# Antibody Fv variants against divalent-cation tolerance protein CutA

Target, CutA from Actinomycetota: MTDQPDICEVVITAPDEAWLLAFTRQLVERRLAACGHHASIRSIYTWQHSIEAHQETRVALHTRAEHVPAIIETTNNQHPYEVPCVIATPIIHANPEYAQWIIDSTNDPT

Starting Fv, numbered sequentially along each chain: VH: QVQLVQSGAEVKKPGASVKVSCKAFGYISLYVRVHWVRQAPGQGLEWVGWIRPLNGDTNYAQKFQGRVTMTRDTSISTAYMELSRLRSDDTAVYYCARAYNRIRSFGIWGQGTMVTVSS VL: DIQMTQSPSSVSASVGDRVTIACRASESIVIFLNWYQQRPGKAPQLLIYATSNLHSGVPSRFSGSGSGTDFTLTINSLQPEDFATYYCQQYFRNTSTFGGGTKLEIK

The two are predicted to dock like this:
């Protein structure tokens, strides 16, 4: 029996690791995400006709697809970038116990 | 590279409205918020709010809710701030400002617009 | 709303002095604290963004530090052009607030 909510990975990038860790903690505490996996990254992007390269931090969140709109809204309201990255990708398959844990961890978000 | 040029000084009576413009020159981005900040004579800086040109979204400081309206006309790269039901304590220089880089900060400022409210 | 408390409100100093200005936030703003300089009759100018990053063209005698709720602007070897008013600003979330300002005067 596999009648479960759809789950996804949400990626957010930010200029500061401490900020992104605190932001992830907020989302987990509010049950908007089950977890976040953090990494340091190097990024290359265009800003106002210039190509820039900088160190950034990245989080991959695991959550329900139904929570993505709230995560996007929260990110847009709180993120230190003028145009933040917050994107979602469906998880098409996961080991059943982990998928259930994501669902159980994201019940009744605040 | 980006320059913000504001409309000229205004003298208004209490109860009137004022609309200040801020025109961008150089590279123009619809994604970057335009902020408004005011400064009464001899006083500090006070944030009024922002507008995002792309979609017209706004956010106002609590103090100005209900009296301020921010708009934009993207065809002429211009943002506007309108303040209604003016009082003498609205006398101030009004600045527009925006980010210079990707991180939120006010690296680019207009020259300021003096608004005087007197009876 | 996040309140920003700036101290001192004024300071007198001589050319060549080291000056420190403090800014405290009513709640953590992580590192999203900016500093501005305003000379009389002029628009403010960005000095430092995100606590410690010097804006383009700002002399290296300016530096910023801090995190969380407590932040500091330091001016090493004060120059005549540095006599101005300094403001801190939080822009941590969807709103912004400025500190009350610190007027730096020649002694």
């Amino acid at each position: 029996m596999t009648d479960q909510p759809d789950i996804c990975e949400v990626v957010i990038t930010a200029p500061d690791e401490a900020w992104l860790l605190a932001f992830t903690r907020q989302l987990v505490e509010r049950r908007l995400a089950a977890c976040g996996h953090h990494a340091s990254i190097r990024s290359i992007y265009t800003w106002q006709h210039s190509i820039e390269a900088h160190q950034e931090t990245r989080v991959a969140l695991h959550t329900r697809a139904e929570h993505v709109p709230a995560i996007i809204e929260t990110t847009n309201n709180q993120h230190p970038y003028e145009v933040p990255c917050v994107i979602a990708t469906p998880i098409i398959h996961a080991n059943p116990e982990y998928a259930q844990w994501i669902i159980d961890s994201t019940n009744d978000p605040t | 590279q980006v320059q913000l040029v504001q409309s000229g000084a205004e003298v208004k009576k209490p109860g009137a409205s004022v609309k200040v413009s801020c025109k961008a020159f150089g590279y123009i981005s619809l994604y970057v918020r335009v902020h408004w900040v005011r400064q009464a004579p001899g006083q500090g800086l006070e944030w009024v709010g922002w507008i995002r040109p792309l979609n017209g979204d706004t956010n106002y400081a609590q103090k100005f809710q209900g009296r301020v309206t921010m708009t934009r006309d993207t065809s002429i790269s211009t943002a506007y701030m309108e303040l209604s039901r003016l009082r003498s304590d609205d006398t101030a220089v009004y600045y527009c400002a925006r980010a210079y880089n990707r991180i939120r900060s006010f690296g680019i400022w207009g020259q300021g617009t003096m608004v005087t409210v007197s009876s | 709303d996040i309140q920003m408390t700036q101290s001192p409100s004024s300071v007198s100093a001589s050319v060549g002095d080291r000056v420190t200005i403090a800014c405290r936030a009513s709640e953590s703003i992580v590192i999203f604290l900016n500093w501005y300089q305003q000379r009389p009759g002029k628009a403010p100018q960005l000095l430092i963004y995100a606590t410690s990053n010097l804006h383009s063209g700002v002399p290296s005698r300016f530096s910023g530090s801090g995190s969380g709720t407590d932040f500091t602007l330091t001016i090493n070897s004060l120059q005549p052009e540095d006599f101005a008013t300094y403001y801190c600003q939080q822009y941590f979330r969807n709103t912004s607030t400025f500190g009350g300002g610190t007027k730096l005067e020649i002694k």

All structures and outcomes here come from computational prediction, with no laboratory measurement behind them.

## Heavy Arg102→Tyr

Heavy Arg102→Tyr gives weaker predicted binding than the starting design. This CDR-H3 arginine lies against target Tyr45, Trp47 and Tyr81, hydrogen-bonds to Tyr45, forms a salt bridge with Glu56 and pairs backbones with Glu82. Tyrosine cannot supply the charge, but the mutant has no reliable modelled pose to show which contacts suffer.

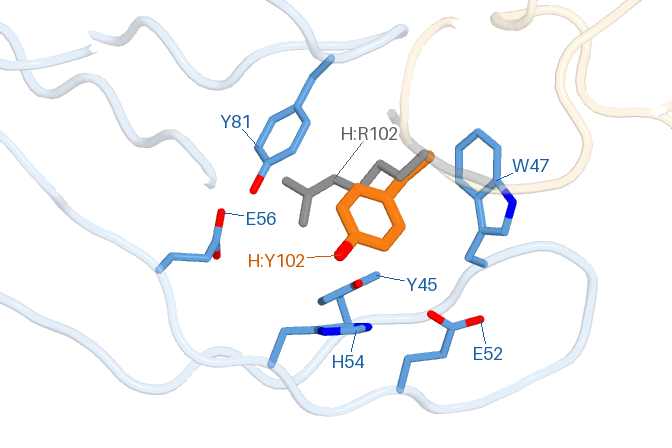
Heavy Arg102→Tyr near target Tyr45, Trp47 and Glu56, with the old side chain gray, the new one orange and target residues blue. Throughout, dashed lines are the polar contacts of just the one model drawn; some don't hold up in repeat predictions, and the text doesn't count them.

## Heavy Arg102→Trp

Predicted binding is also weaker with heavy Arg102→Trp. The complex cannot be modelled with confidence, so it is only an inference that a rigid ring fits among the target's aromatics less easily than a flexible chain.

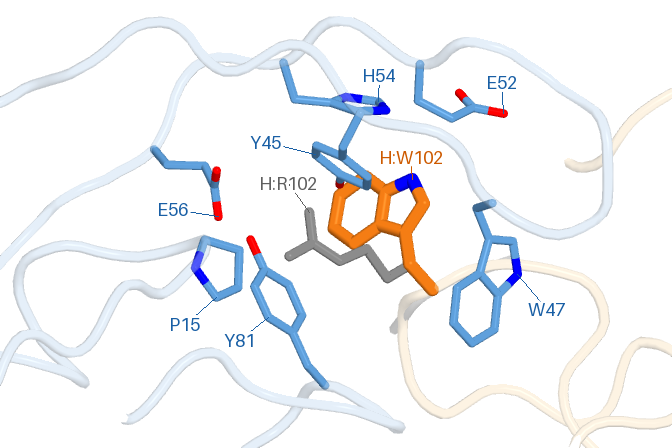
Heavy Arg102→Trp among target Tyr45, Trp47, Glu56 and Tyr81.

## Heavy Tyr100→Thr + heavy Ile103→Leu

Heavy Tyr100→Thr + heavy Ile103→Leu leaves predicted binding about the same. Either residue at heavy 100 only grazes target Trp47 and Gln48. The leucine keeps target Tyr81 and trades Pro15 for Pro80, while heavy Arg104 loses its packing against Pro80 and its bond to the target Asn76 backbone. Neither change is kept.

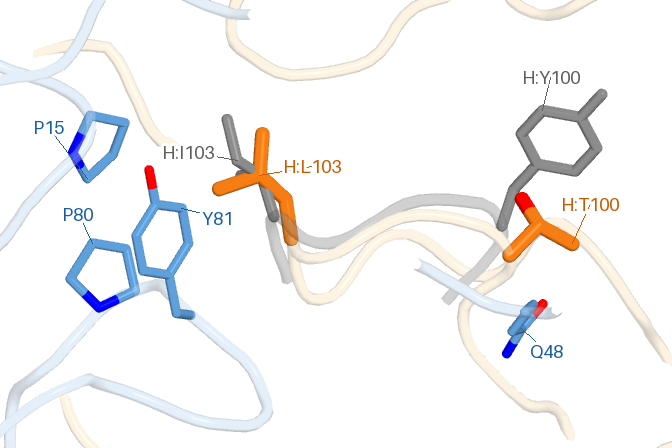
Heavy Tyr100→Thr + heavy Ile103→Leu with target Pro15, Gln48, Pro80 and Tyr81.

## Heavy Val32→Tyr + heavy Arg102→Met

Heavy Val32→Tyr + heavy Arg102→Met weakens predicted binding. The CDR-H1 valine touches target Trp47 and Glu82, both also partners of the arginine. Added bulk or a poor methionine fit could be responsible, but the pose is uncertain and the two changes cannot be separated.

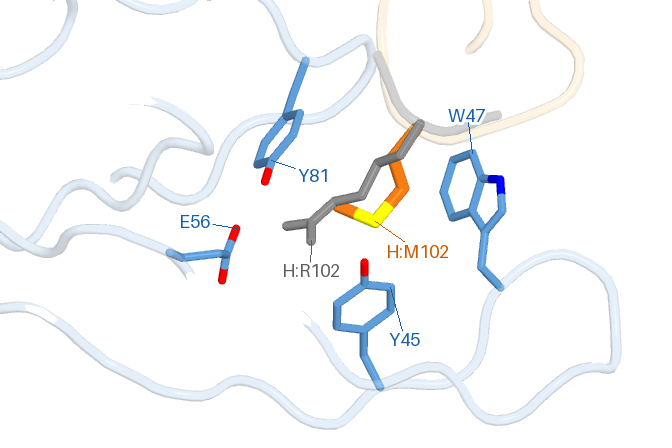
Heavy Arg102→Met beside target Tyr45, Trp47, Glu56 and Tyr81.

## Heavy Arg104→Phe

With heavy Arg104→Phe, predicted binding is essentially unchanged. This CDR-H3 arginine hydrogen-bonds to the backbone of target Asn76, His79 and Tyr81 and rests against Pro80 and Glu82. Phenylalanine retains only the main-chain bond to Pro80, though a new contact between light Tyr91 and that proline may compensate. The starting design remains the current lead.

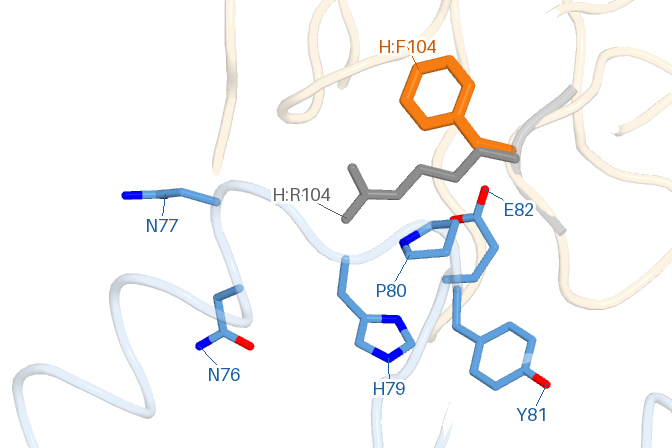
Heavy Arg104→Phe with target Asn76, His79, Pro80 and Tyr81.

## Heavy Arg104→Lys

Heavy Arg104→Lys makes predicted binding stronger and becomes the current lead. Lysine keeps the bonds to the target His79 and Pro80 backbones, gives up those to Asn76 and Tyr81, and lies along Pro80, Tyr81 and Glu82. Its slimmer charged tip may suit this loop better, suggesting that fit matters more here than extra hydrogen bonds.

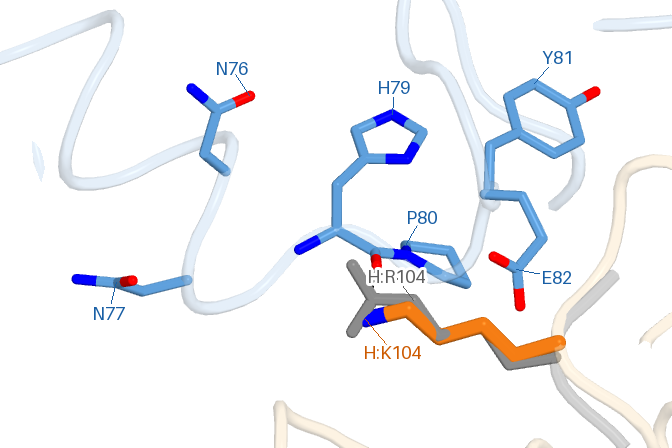
Heavy Arg104→Lys along target His79, Pro80, Tyr81 and Glu82.

## Heavy Tyr27→Asp + heavy Tyr31→Leu

Heavy Tyr27→Asp + heavy Tyr31→Leu has little effect on predicted binding and is not carried forward. In CDR-H1, the aspartate gives up contact with target Gln48 but adds a hydrogen bond to His49, and the leucine touches target Val83 as the tyrosine does. Heavy Arg52 loses its bond to the target Glu82 backbone, so gains and losses may cancel.

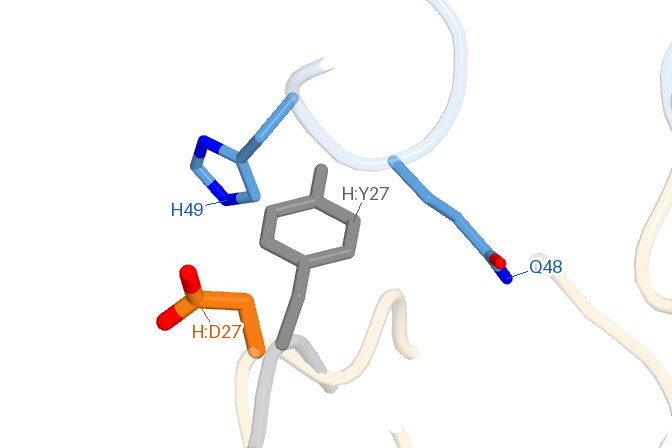
Heavy Tyr27→Asp next to target Gln48 and His49.

## Heavy Arg102→His + light Asn94→Arg

Predicted binding is far weaker with heavy Arg102→His + light Asn94→Arg. Histidine is short and mostly uncharged, an unlikely substitute in the salt bridge to target Glu56. Light Asn94, in CDR-L3, only brushes target Asn77 in the current lead, and arginine would need more room there. No dependable pose emerges, and neither change can be blamed alone.

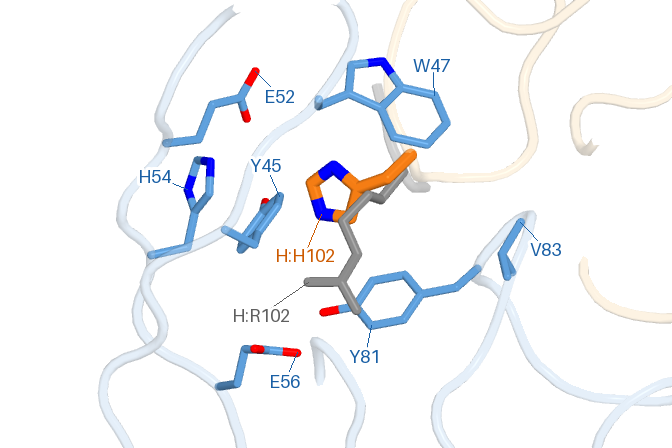
Heavy Arg102→His among target Tyr45, Trp47, Glu56 and Tyr81.

## Heavy Arg52→His + heavy Lys104→Trp

Heavy Arg52→His + heavy Lys104→Trp sharply weakens predicted binding. Both original side chains bond to the backbone of one target loop, the CDR-H2 arginine at Glu82 and the lysine at His79. Histidine may fall short, or tryptophan may crowd the loop, but the mutant's placement is too uncertain to tell.

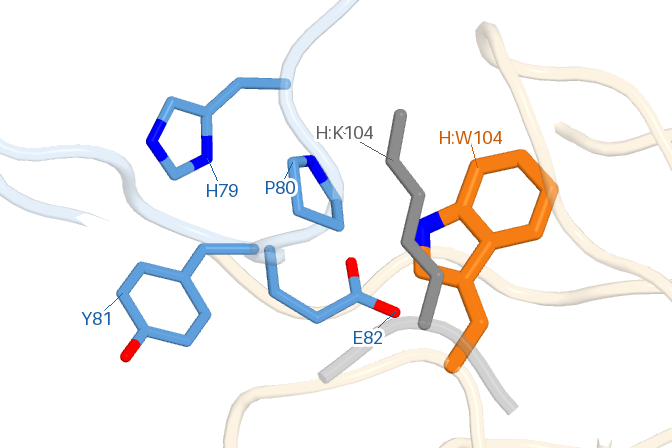
Heavy Lys104→Trp beside target His79, Pro80, Tyr81 and Glu82.

## Heavy Arg102→Leu

Predicted binding holds steady with heavy Arg102→Leu. Leucine loses the salt bridge to target Glu56 but keeps the contacts with Tyr45, Trp47 and Tyr81 and the backbone bond to Glu82, and it also reaches Val83. Light Asn94 gains a backbone bond to target Asn77. The charge thus appears dispensable when aliphatic packing replaces it. The current lead keeps arginine.

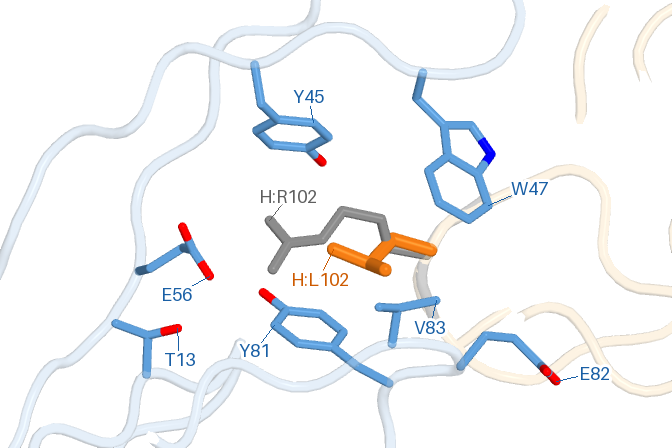
Heavy Arg102→Leu with target Tyr45, Trp47, Glu56, Tyr81 and Val83.

## Heavy Tyr31→Ala

Heavy Tyr31→Ala strengthens predicted binding and joins heavy Lys104 in the current lead. Alanine still touches target Val83, so that contact needs no ring. Heavy Arg33 now packs against target Glu82 and light Asn94 pairs backbones with target Asn77, while Glu82 loses its bond from heavy Arg52 and its packing with heavy Lys104. The small side chain may let neighboring loops settle differently.

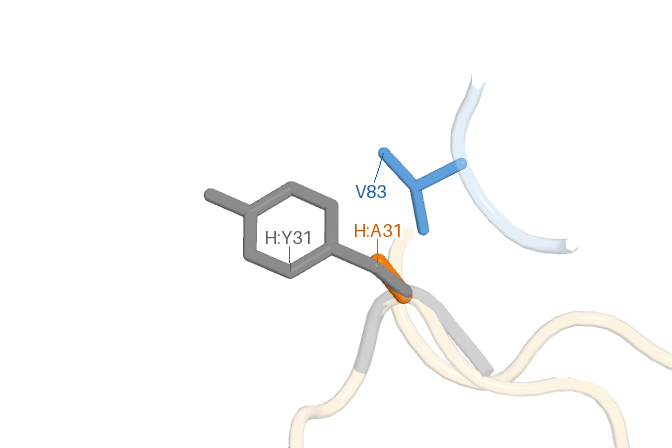
Heavy Tyr31→Ala next to target Val83.

## Heavy Tyr27→Phe + heavy Lys104→Gln

Heavy Tyr27→Phe + heavy Lys104→Gln gives much weaker predicted binding. Phenylalanine keeps target His49 but not Gln48, and glutamine loses the bonds to target His79 and Pro80, hardly reaching the loop. Heavy Val32 and Arg33 lose contacts with target Glu82, and heavy Ile103 leaves target Pro15. New contacts from heavy His35, heavy Arg52 and light Tyr91 do not make up the difference. Losing the lysine is a plausible cause, though it is not tested alone here.

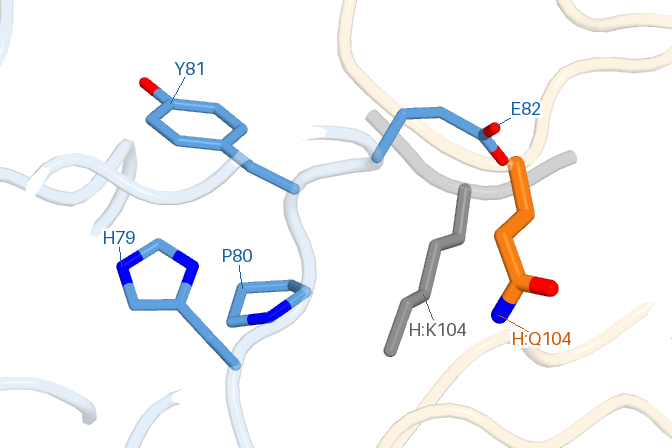
Heavy Lys104→Gln with target His79, Pro80, Tyr81 and Glu82.

## Heavy Ser29→Thr

With heavy Ser29→Thr, predicted binding is weaker. The backbone of this CDR-H1 serine hydrogen-bonds to target Gln48, which threonine merely skims. Heavy Arg33 also loses its packing and backbone hydrogen bond with target Glu82, although heavy Lys104 regains contact there. Threonine's branch may shift the CDR-H1 backbone.

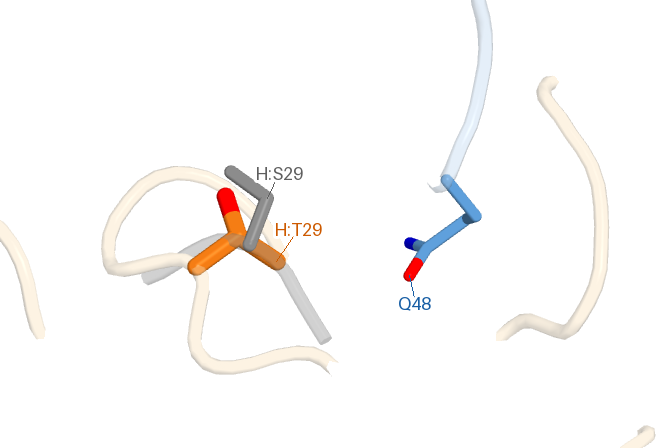
Heavy Ser29→Thr beside target Gln48.

## Light Phe92→Tyr + light Arg93→Gln

Light Phe92→Tyr + light Arg93→Gln makes no clear difference to predicted binding, and the current lead stands. In CDR-L3, the ring stays on target Trp19 and adds Pro80, while glutamine takes over arginine's contact with target Gln78. Heavy Tyr27 loses target Gln48, but the local packing is largely preserved.

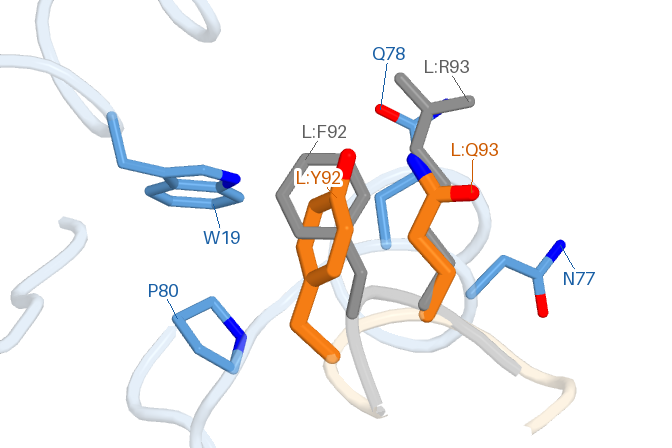
Light Phe92→Tyr + light Arg93→Gln with target Trp19, Asn77, Gln78 and Pro80.

## Heavy Ile28→Asn + heavy Arg102→Trp

Predicted binding is far weaker for heavy Ile28→Asn + heavy Arg102→Trp. The asparagine loses a marginal contact with target Gln48. Tryptophan keeps target Tyr45, Tyr81 and the Glu82 backbone bond, but exchanges Trp47 and the Glu56 salt bridge for Glu52 and His54. Because it is also unfavorable alone in the starting design, tryptophan probably contributes.

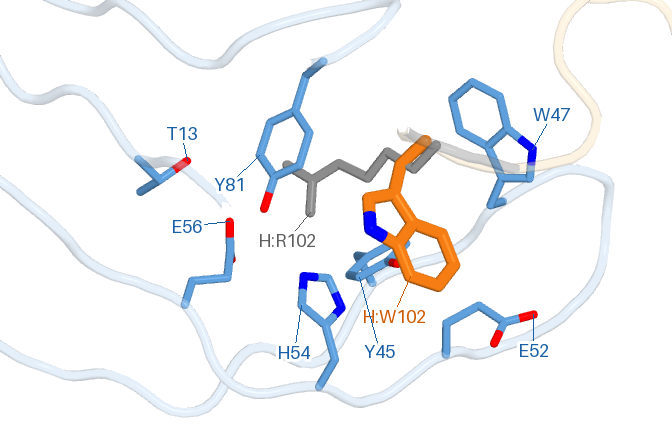
Heavy Arg102→Trp among target Tyr45, Trp47, Glu52, His54 and Glu56.

## Heavy Asn101→Tyr + light Val30→Tyr

Heavy Asn101→Tyr + light Val30→Tyr gives stronger predicted binding, and both changes enter the current lead. Heavy 101 has only slight contact with target Trp47 before and after. In CDR-L1, valine reaches just target Trp19, whereas tyrosine spreads over Ala18, Trp19 and Ala22. Broader cover of this nonpolar helix face could explain the gain, but no mutant separates the two changes.

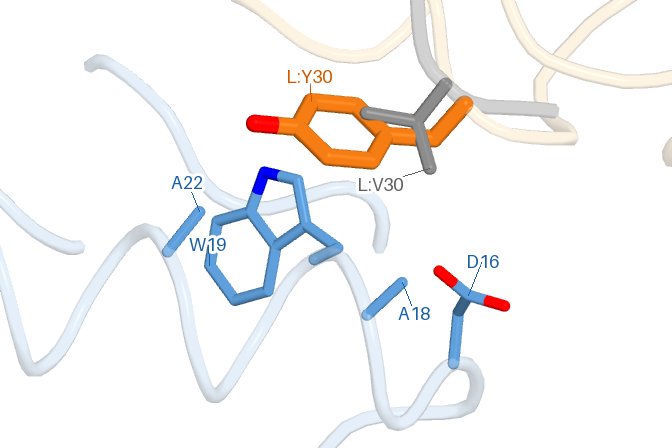
Light Val30→Tyr against target Asp16, Ala18, Trp19 and Ala22.

## Heavy Tyr31→Ala + heavy Asn101→Tyr + heavy Arg104→Lys + light Val30→Tyr

The best design overall combines these four changes. Its interface is confidently modelled, and its predicted binding is far stronger than that of the starting Fv.

Final sequence: VH: QVQLVQSGAEVKKPGASVKVSCKAFGYISLAVRVHWVRQAPGQGLEWVGWIRPLNGDTNYAQKFQGRVTMTRDTSISTAYMELSRLRSDDTAVYYCARAYYRIKSFGIWGQGTMVTVSS VL: DIQMTQSPSSVSASVGDRVTIACRASESIYIFLNWYQQRPGKAPQLLIYATSNLHSGVPSRFSGSGSGTDFTLTINSLQPEDFATYYCQQYFRNTSTFGGGTKLEIK

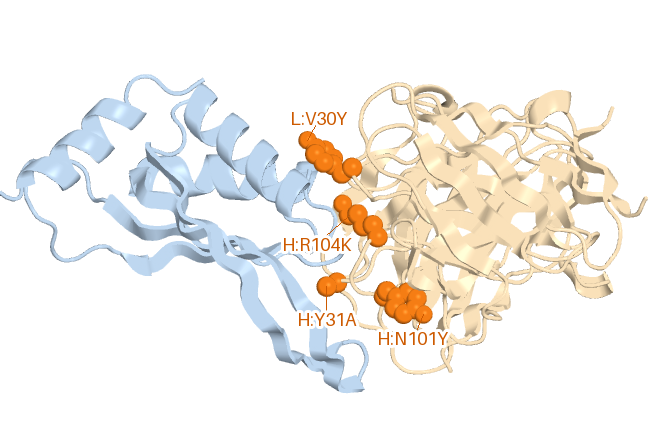
The final complex, with the target pale blue, the binder pale orange and side chains that differ from the start as orange spheres.

## What the predictions favor against CutA

The modelled interface centers on the target loop from His79 to Val83 and the nearby Tyr45 and Trp47. At heavy 104, the predictions favor lysine, which bonds to the loop's backbone, over arginine or phenylalanine. Heavy 102 takes arginine or leucine against the target's aromatics. Heavy Arg33 supplies a salt bridge to target Glu82, with nonpolar packing from heavy Val32, Ala99 and Ile103 along the same loop. CDR-H1 does better with alanine than tyrosine at heavy 31, and with serine than threonine at heavy 29.

Around target Trp19, the favored design places aromatic rings at light 30, 32 and 92, although light Tyr30 is supported only together with heavy Tyr101.

The predictions argue against aromatic rings at heavy 102. Tryptophan and glutamine at heavy 104 also look risky, though each appears only alongside another change.